Redesigning an antibody Fv against a CoA-binding domain-containing protein

The target is a CoA-binding domain-containing protein: MYGDEAAVRKILTGLGDTWAIVGLSSNQRRAAYGVAEVLQRYGKRVVPVHPKAETVHGEQGYASLADIPFDVDVVDVFVNSDLAGAVADEAVSKGAKAVWFQLDVIDEAAYDRTRAAGLEMVMDRCPAIEIPRLG

The starting Fv, with each chain numbered sequentially: VH: QVQLQESGPGLVEPSGTLSLTCAVSGGSIHLMSSETWVRQTPGTGLEWIGEIFGTGRTNYNPSLKSRVTISVDKSKNQFSLKLSSVIAADTAAYYCARGNLLRPSSDYWGQGTLVTVSS VL: DIQMTQSPSSLSASVGDRVSITCRASQNAYDDLNWYQQKPGKAPKLLINAARKLQSGVPSRVSGSGSGTDFTLTISSLQSEDFATYYCQQYDEKTITFGQGTKVEIK

All the structures and binding effects described here are computed, and none has been measured.

The first trial makes two mutations in CDR-L3, VL K94→D and VL I96→S. The lysine hydrogen-bonds to target R29 through its backbone, and the isoleucine rests against the same arginine. In predicted binding the variant outperforms the starting design, and it becomes the incumbent. VL D94 keeps the backbone bond, while VL S96 only grazes the arginine. Elsewhere, VH R103 settles against target L103 and VL Y30 against target H50 and P51, though VH M32 loses target V35 and A128, and VH T55 loses its hydrogen bond to target E37. Swapping a positive charge for a negative one near an arginine plausibly helps, but the two mutations cannot be separated.

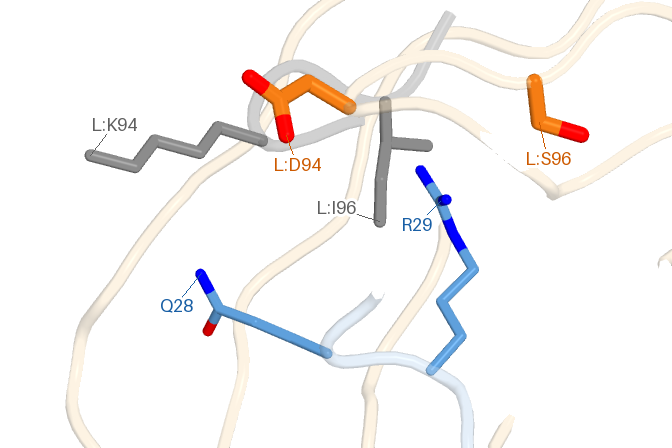
VL K94→D and VL I96→S beside target Q28 and R29, with old side chains in gray, new ones in orange and target residues in blue. Here and below, any dashes link polar atoms that lie close in one sampled model; the description keeps to bonds found in a majority of the models.

Next comes VH M32→W in CDR-H1, where the methionine lies against G34 in a target helix. Modeling suggests that the Fv loses a great deal of affinity, so the methionine stays. The variant cannot be placed reliably on the target, which leaves no contacts to interpret. Perhaps the bulky indole is hard to seat in this version of the interface.

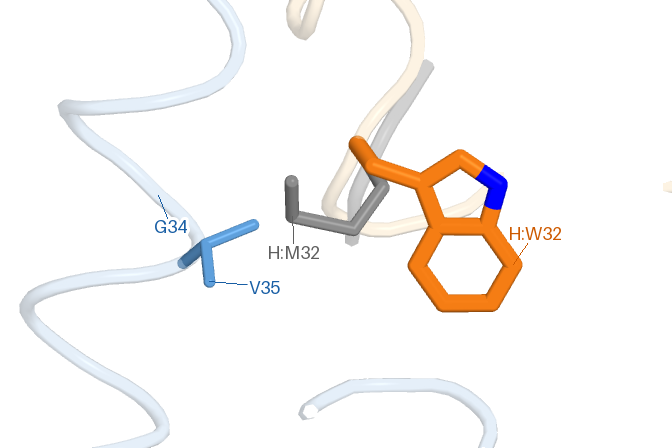
VH M32→W, overlaid on the incumbent's pose, with target G34 and V35.

The third trial combines VH R103→F, VL R52→D and VL D94→E. VH R103, in CDR-H3, touches target L103 and forms a salt bridge with target D104. VL R52, in CDR-L2, pairs with target D82, and VL D94 has its backbone bond to target R29. In the model, these mutations leave the Fv far worse at binding, and they are dropped. No dependable pose emerges. I suspect the cost comes from removing two salt bridges and putting an acid opposite target D82, though no single mutation can be blamed.

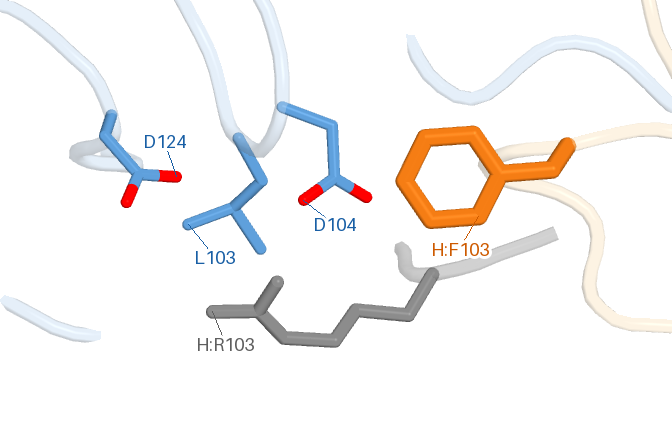
VH R103→F, overlaid on the incumbent's pose, with target L103, D104 and D124.

VH L101→S is then tried with VL T95→A. The CDR-H3 leucine presses against target R29, which the CDR-L3 threonine only brushes. The pair is predicted to hurt binding badly and is discarded. The binding geometry is uncertain, but a reasonable guess is that serine is too small and polar to replace the leucine's support of the arginine.

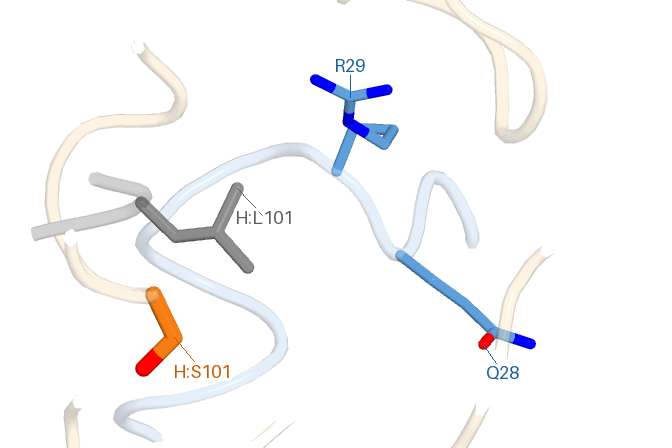
VH L101→S with target Q28 and R29.

The fifth trial is VH P104→E, at a CDR-H3 proline with no consistent target contact. The variant's computed binding outperforms the incumbent's, and the mutation is carried forward. The glutamate lies against target R30 and A31, making a salt bridge with the first and a hydrogen bond to the backbone of the second. VL D31 also gains a salt bridge with target R30. The likely explanation is that an idle position now supplies a carboxylate to meet both a positive charge and a backbone amide.

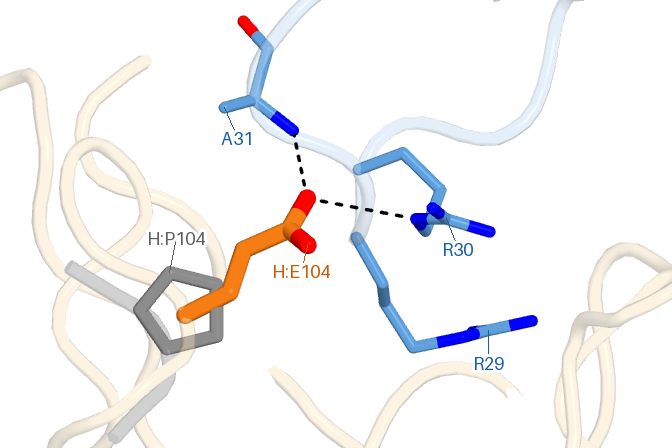
VH P104→E with target R29, R30 and A31.

The sixth trial returns to VH M32→W, with the methionine still resting on target G34. Modeling suggests that the Fv gains affinity, and the tryptophan joins the incumbent. It spreads across target G34, V35, V38 and A128, while VH R103 picks up a salt bridge with target D124. A helical glycine leaves room for a flat ring, and the surrounding valines and alanine probably offer it a nonpolar bed. Only VH E104 distinguishes this variant from that of the second trial, so I infer that the glutamate steadies a pose in which the tryptophan fits.

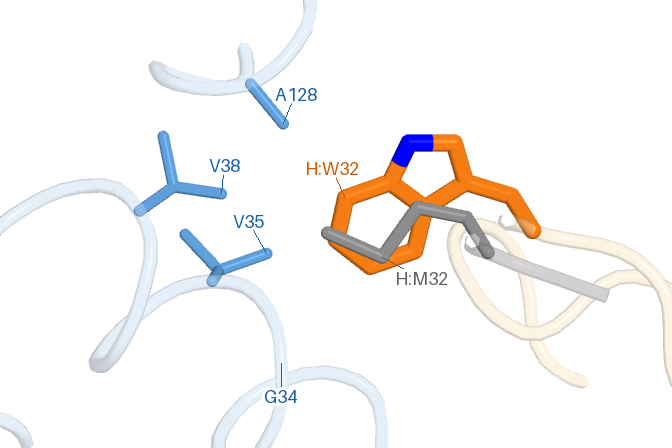
VH M32→W with target G34, V35, V38 and A128.

Now VH R57→Y is paired with VL D94→N. The CDR-H2 arginine makes glancing contact with target Q28, and the aspartate's backbone bonds to target R29. The modelled Fv appears much worse at binding, and neither mutation is kept. Without a trustworthy pose, the contacts cannot tell us whether the ring, the lost charges or both are responsible.

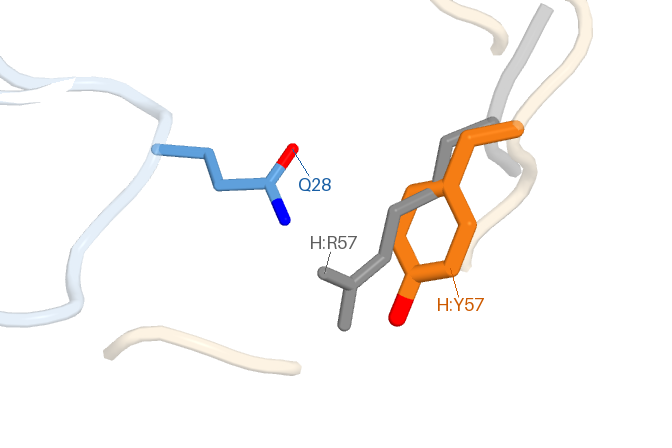
VH R57→Y, overlaid on the incumbent's pose, with target Q28.

The eighth trial, VL D94→T, changes only that aspartate bonded to target R29. The mutation is predicted to be neutral for binding, so the incumbent stands. Threonine makes the same backbone bond, while VH L102 gains contact with target A128 and VH W32 slips off target V35. The negative charge at VL 94 therefore seems dispensable in this design.

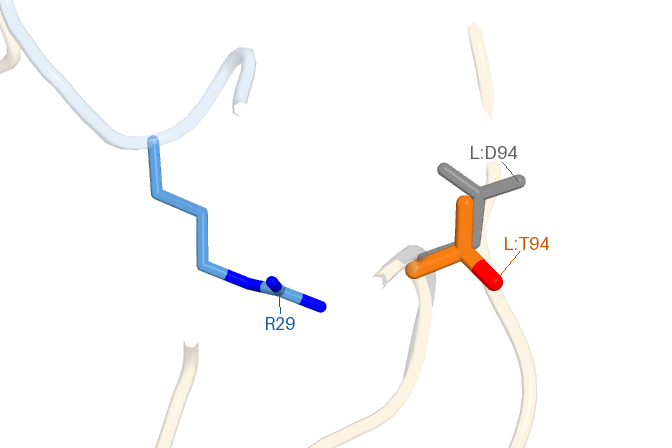
VL D94→T with target R29.

Next door, VL E93→Y replaces another residue whose backbone bonds to target R29. The variant's predicted binding parallels the incumbent's, and the glutamate stays. Tyrosine preserves the bond and adds no new contact, presumably because the main chain does the work here.

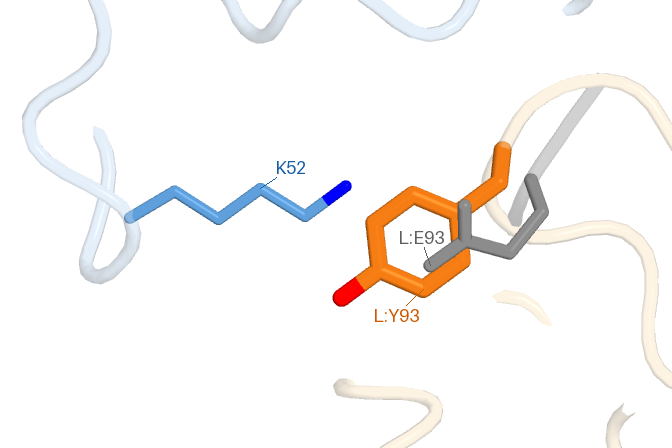
VL E93→Y with target K52.

The tenth trial brings together VH R57→T, VL D32→H and VL R52→K. VH R57 skims target Q28, and VL R52 pairs with target D82. VL D32, in CDR-L1, hydrogen-bonds to target N27 and forms a salt bridge with target R30. Modeling suggests a large loss of affinity, and the incumbent is unchanged. The variant finds no convincing pose. My main suspect is the histidine, which removes a carboxylate serving two partners, but the trial does not isolate it.

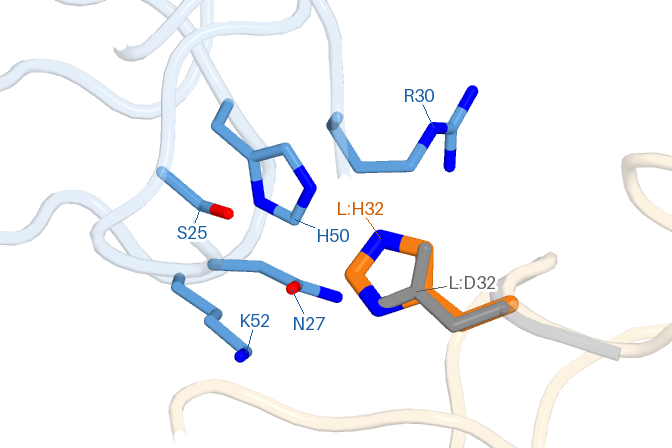
VL D32→H, overlaid on the incumbent's pose, with target S25, N27, R30, H50 and K52.

The eleventh trial combines VH L31→R, VH R57→S and VL R52→S. In the incumbent, the CDR-H1 leucine has no stable partner, VH R57 just reaches target Q28, and VL R52 bridges to target D82. In the model, the Fv comes out better at binding, and all three mutations are kept. VH R31 forms a salt bridge with target E37, VH S57 hydrogen-bonds to target Q28, and VL S52 trades the old bridge for a hydrogen bond to target N80. VH R103 loses its bridge to target D124. The new charge pair and the short polar side chains may suit these spots better, but the credit belongs to the set.

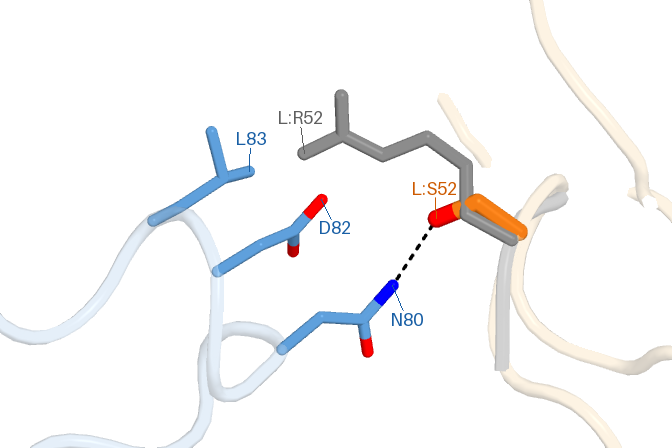
VL R52→S with target N80, D82 and L83.

VH E51→D then shortens a CDR-H2 glutamate that both leans on target R29 and forms a salt bridge with it. The computed effect on binding is neutral, and the glutamate is retained. Aspartate keeps the bridge but gives up the packing, which suggests that charge matters more than length here.

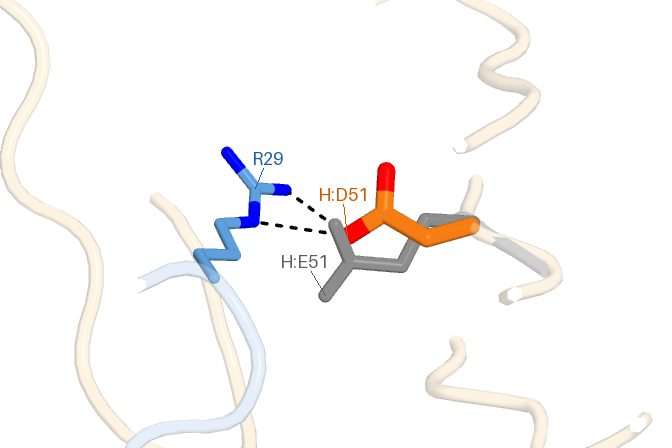
VH E51→D with target R29.

The thirteenth trial is VL T95→L, at the threonine on the fringe of target R29. Predicted binding matches the incumbent's, so the mutation is not adopted. Leucine hardly reaches the arginine either, so its extra bulk probably goes unused.

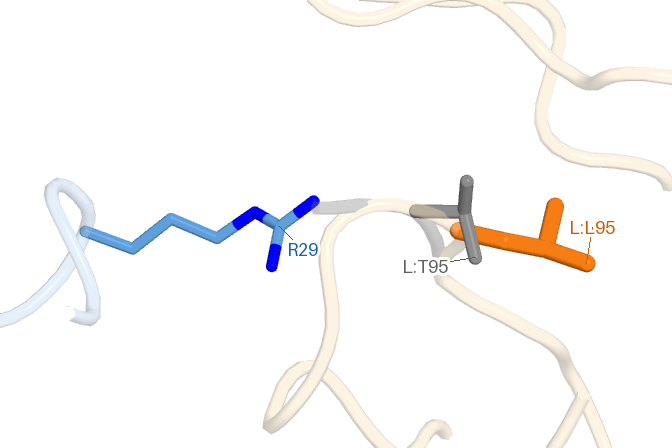
VL T95→L with target R29.

VH E35→L is tried next with VL S96→V. The CDR-H1 glutamate has no persistent target contact, and the serine lightly touches target R29. Modeling suggests that the Fv retains about the same affinity, and the incumbent stays. The leucine likewise finds no partner, while the valine restores packing against target R29. That packing seems to be worth little, unless the two mutations offset each other.

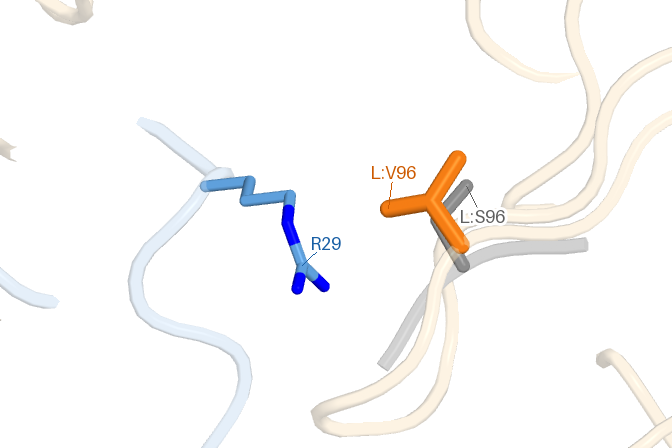
VL S96→V with target R29.

The fifteenth trial is VL Y30→G in CDR-L1, where the tyrosine lies along target H50, P51 and K52. In the model, this leaves the Fv worse at binding, so the tyrosine remains. Glycine makes no lasting contact, and the backbone bond from VL A50 to target N80 disappears too. The ring probably gives the target loop a broad surface to rest on, and glycine may also loosen the CDR.

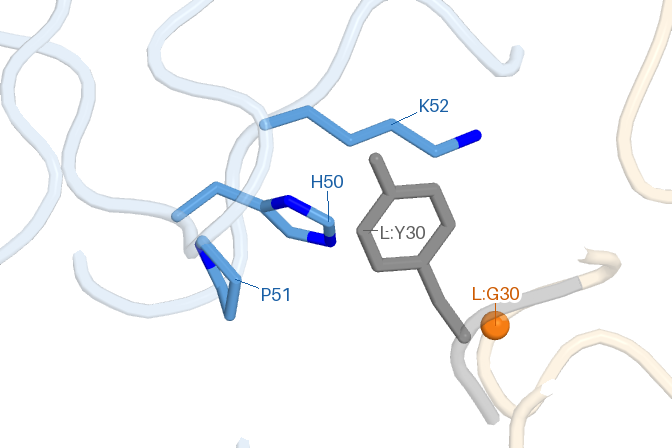
VL Y30→G with target H50, P51 and K52.

The best design is therefore the one from the eleventh trial, predicted to bind far better than the start and modelled with a confident interface. It carries VH L31→R, M32→W, R57→S and P104→E, along with VL R52→S, K94→D and I96→S.

Its sequence is: VH: QVQLQESGPGLVEPSGTLSLTCAVSGGSIHRWSSETWVRQTPGTGLEWIGEIFGTGSTNYNPSLKSRVTISVDKSKNQFSLKLSSVIAADTAAYYCARGNLLRESSDYWGQGTLVTVSS VL: DIQMTQSPSSLSASVGDRVSITCRASQNAYDDLNWYQQKPGKAPKLLINAASKLQSGVPSRVSGSGSGTDFTLTISSLQSEDFATYYCQQYDEDTSTFGQGTKVEIK

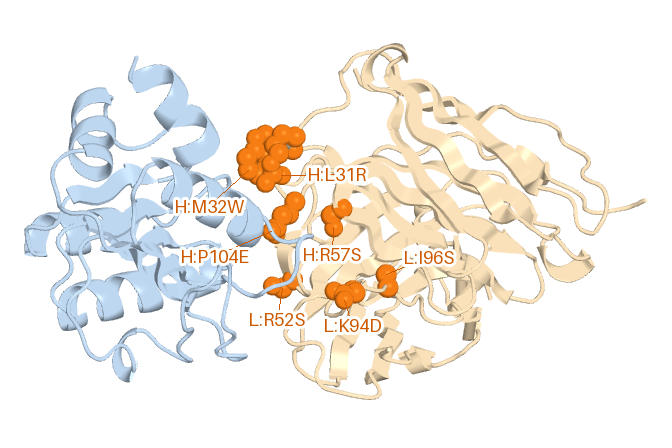
The whole final complex, with the target in pale blue, the Fv in pale orange and side chains that differ from the start as orange spheres.

The predictions favor a binder that surrounds target R29 and R30 with acids and close packing. Target R29 takes a carboxylate of either length at VH 51, nonpolar support from VH F53, VH L101 and VL Y91, and backbone bonds from CDR-L3. Target R30 takes acids at VH 104, VL 31 and VL 32. On the flanks, the models favor aromatic rings: VL Y30 on the target H50–K52 loop, and VH W32 over target G34, V38 and A128. Arginines at VH 31 and VH 103 meet target E37 and D104, and serines at VH 57 and VL 52 meet target Q28 and N80, though none of these four is tested alone.

VL positions 93 to 96 tolerate several substitutions without further predicted gain. The predictions argue against stripping the ring from VL 30 and against introducing VH W32 without VH E104. Less certainly, since the evidence comes from combined mutations, they also discourage giving up VH L101, VH R103 or VL D32, putting tyrosine at VH 57, or facing target D82 with an acid.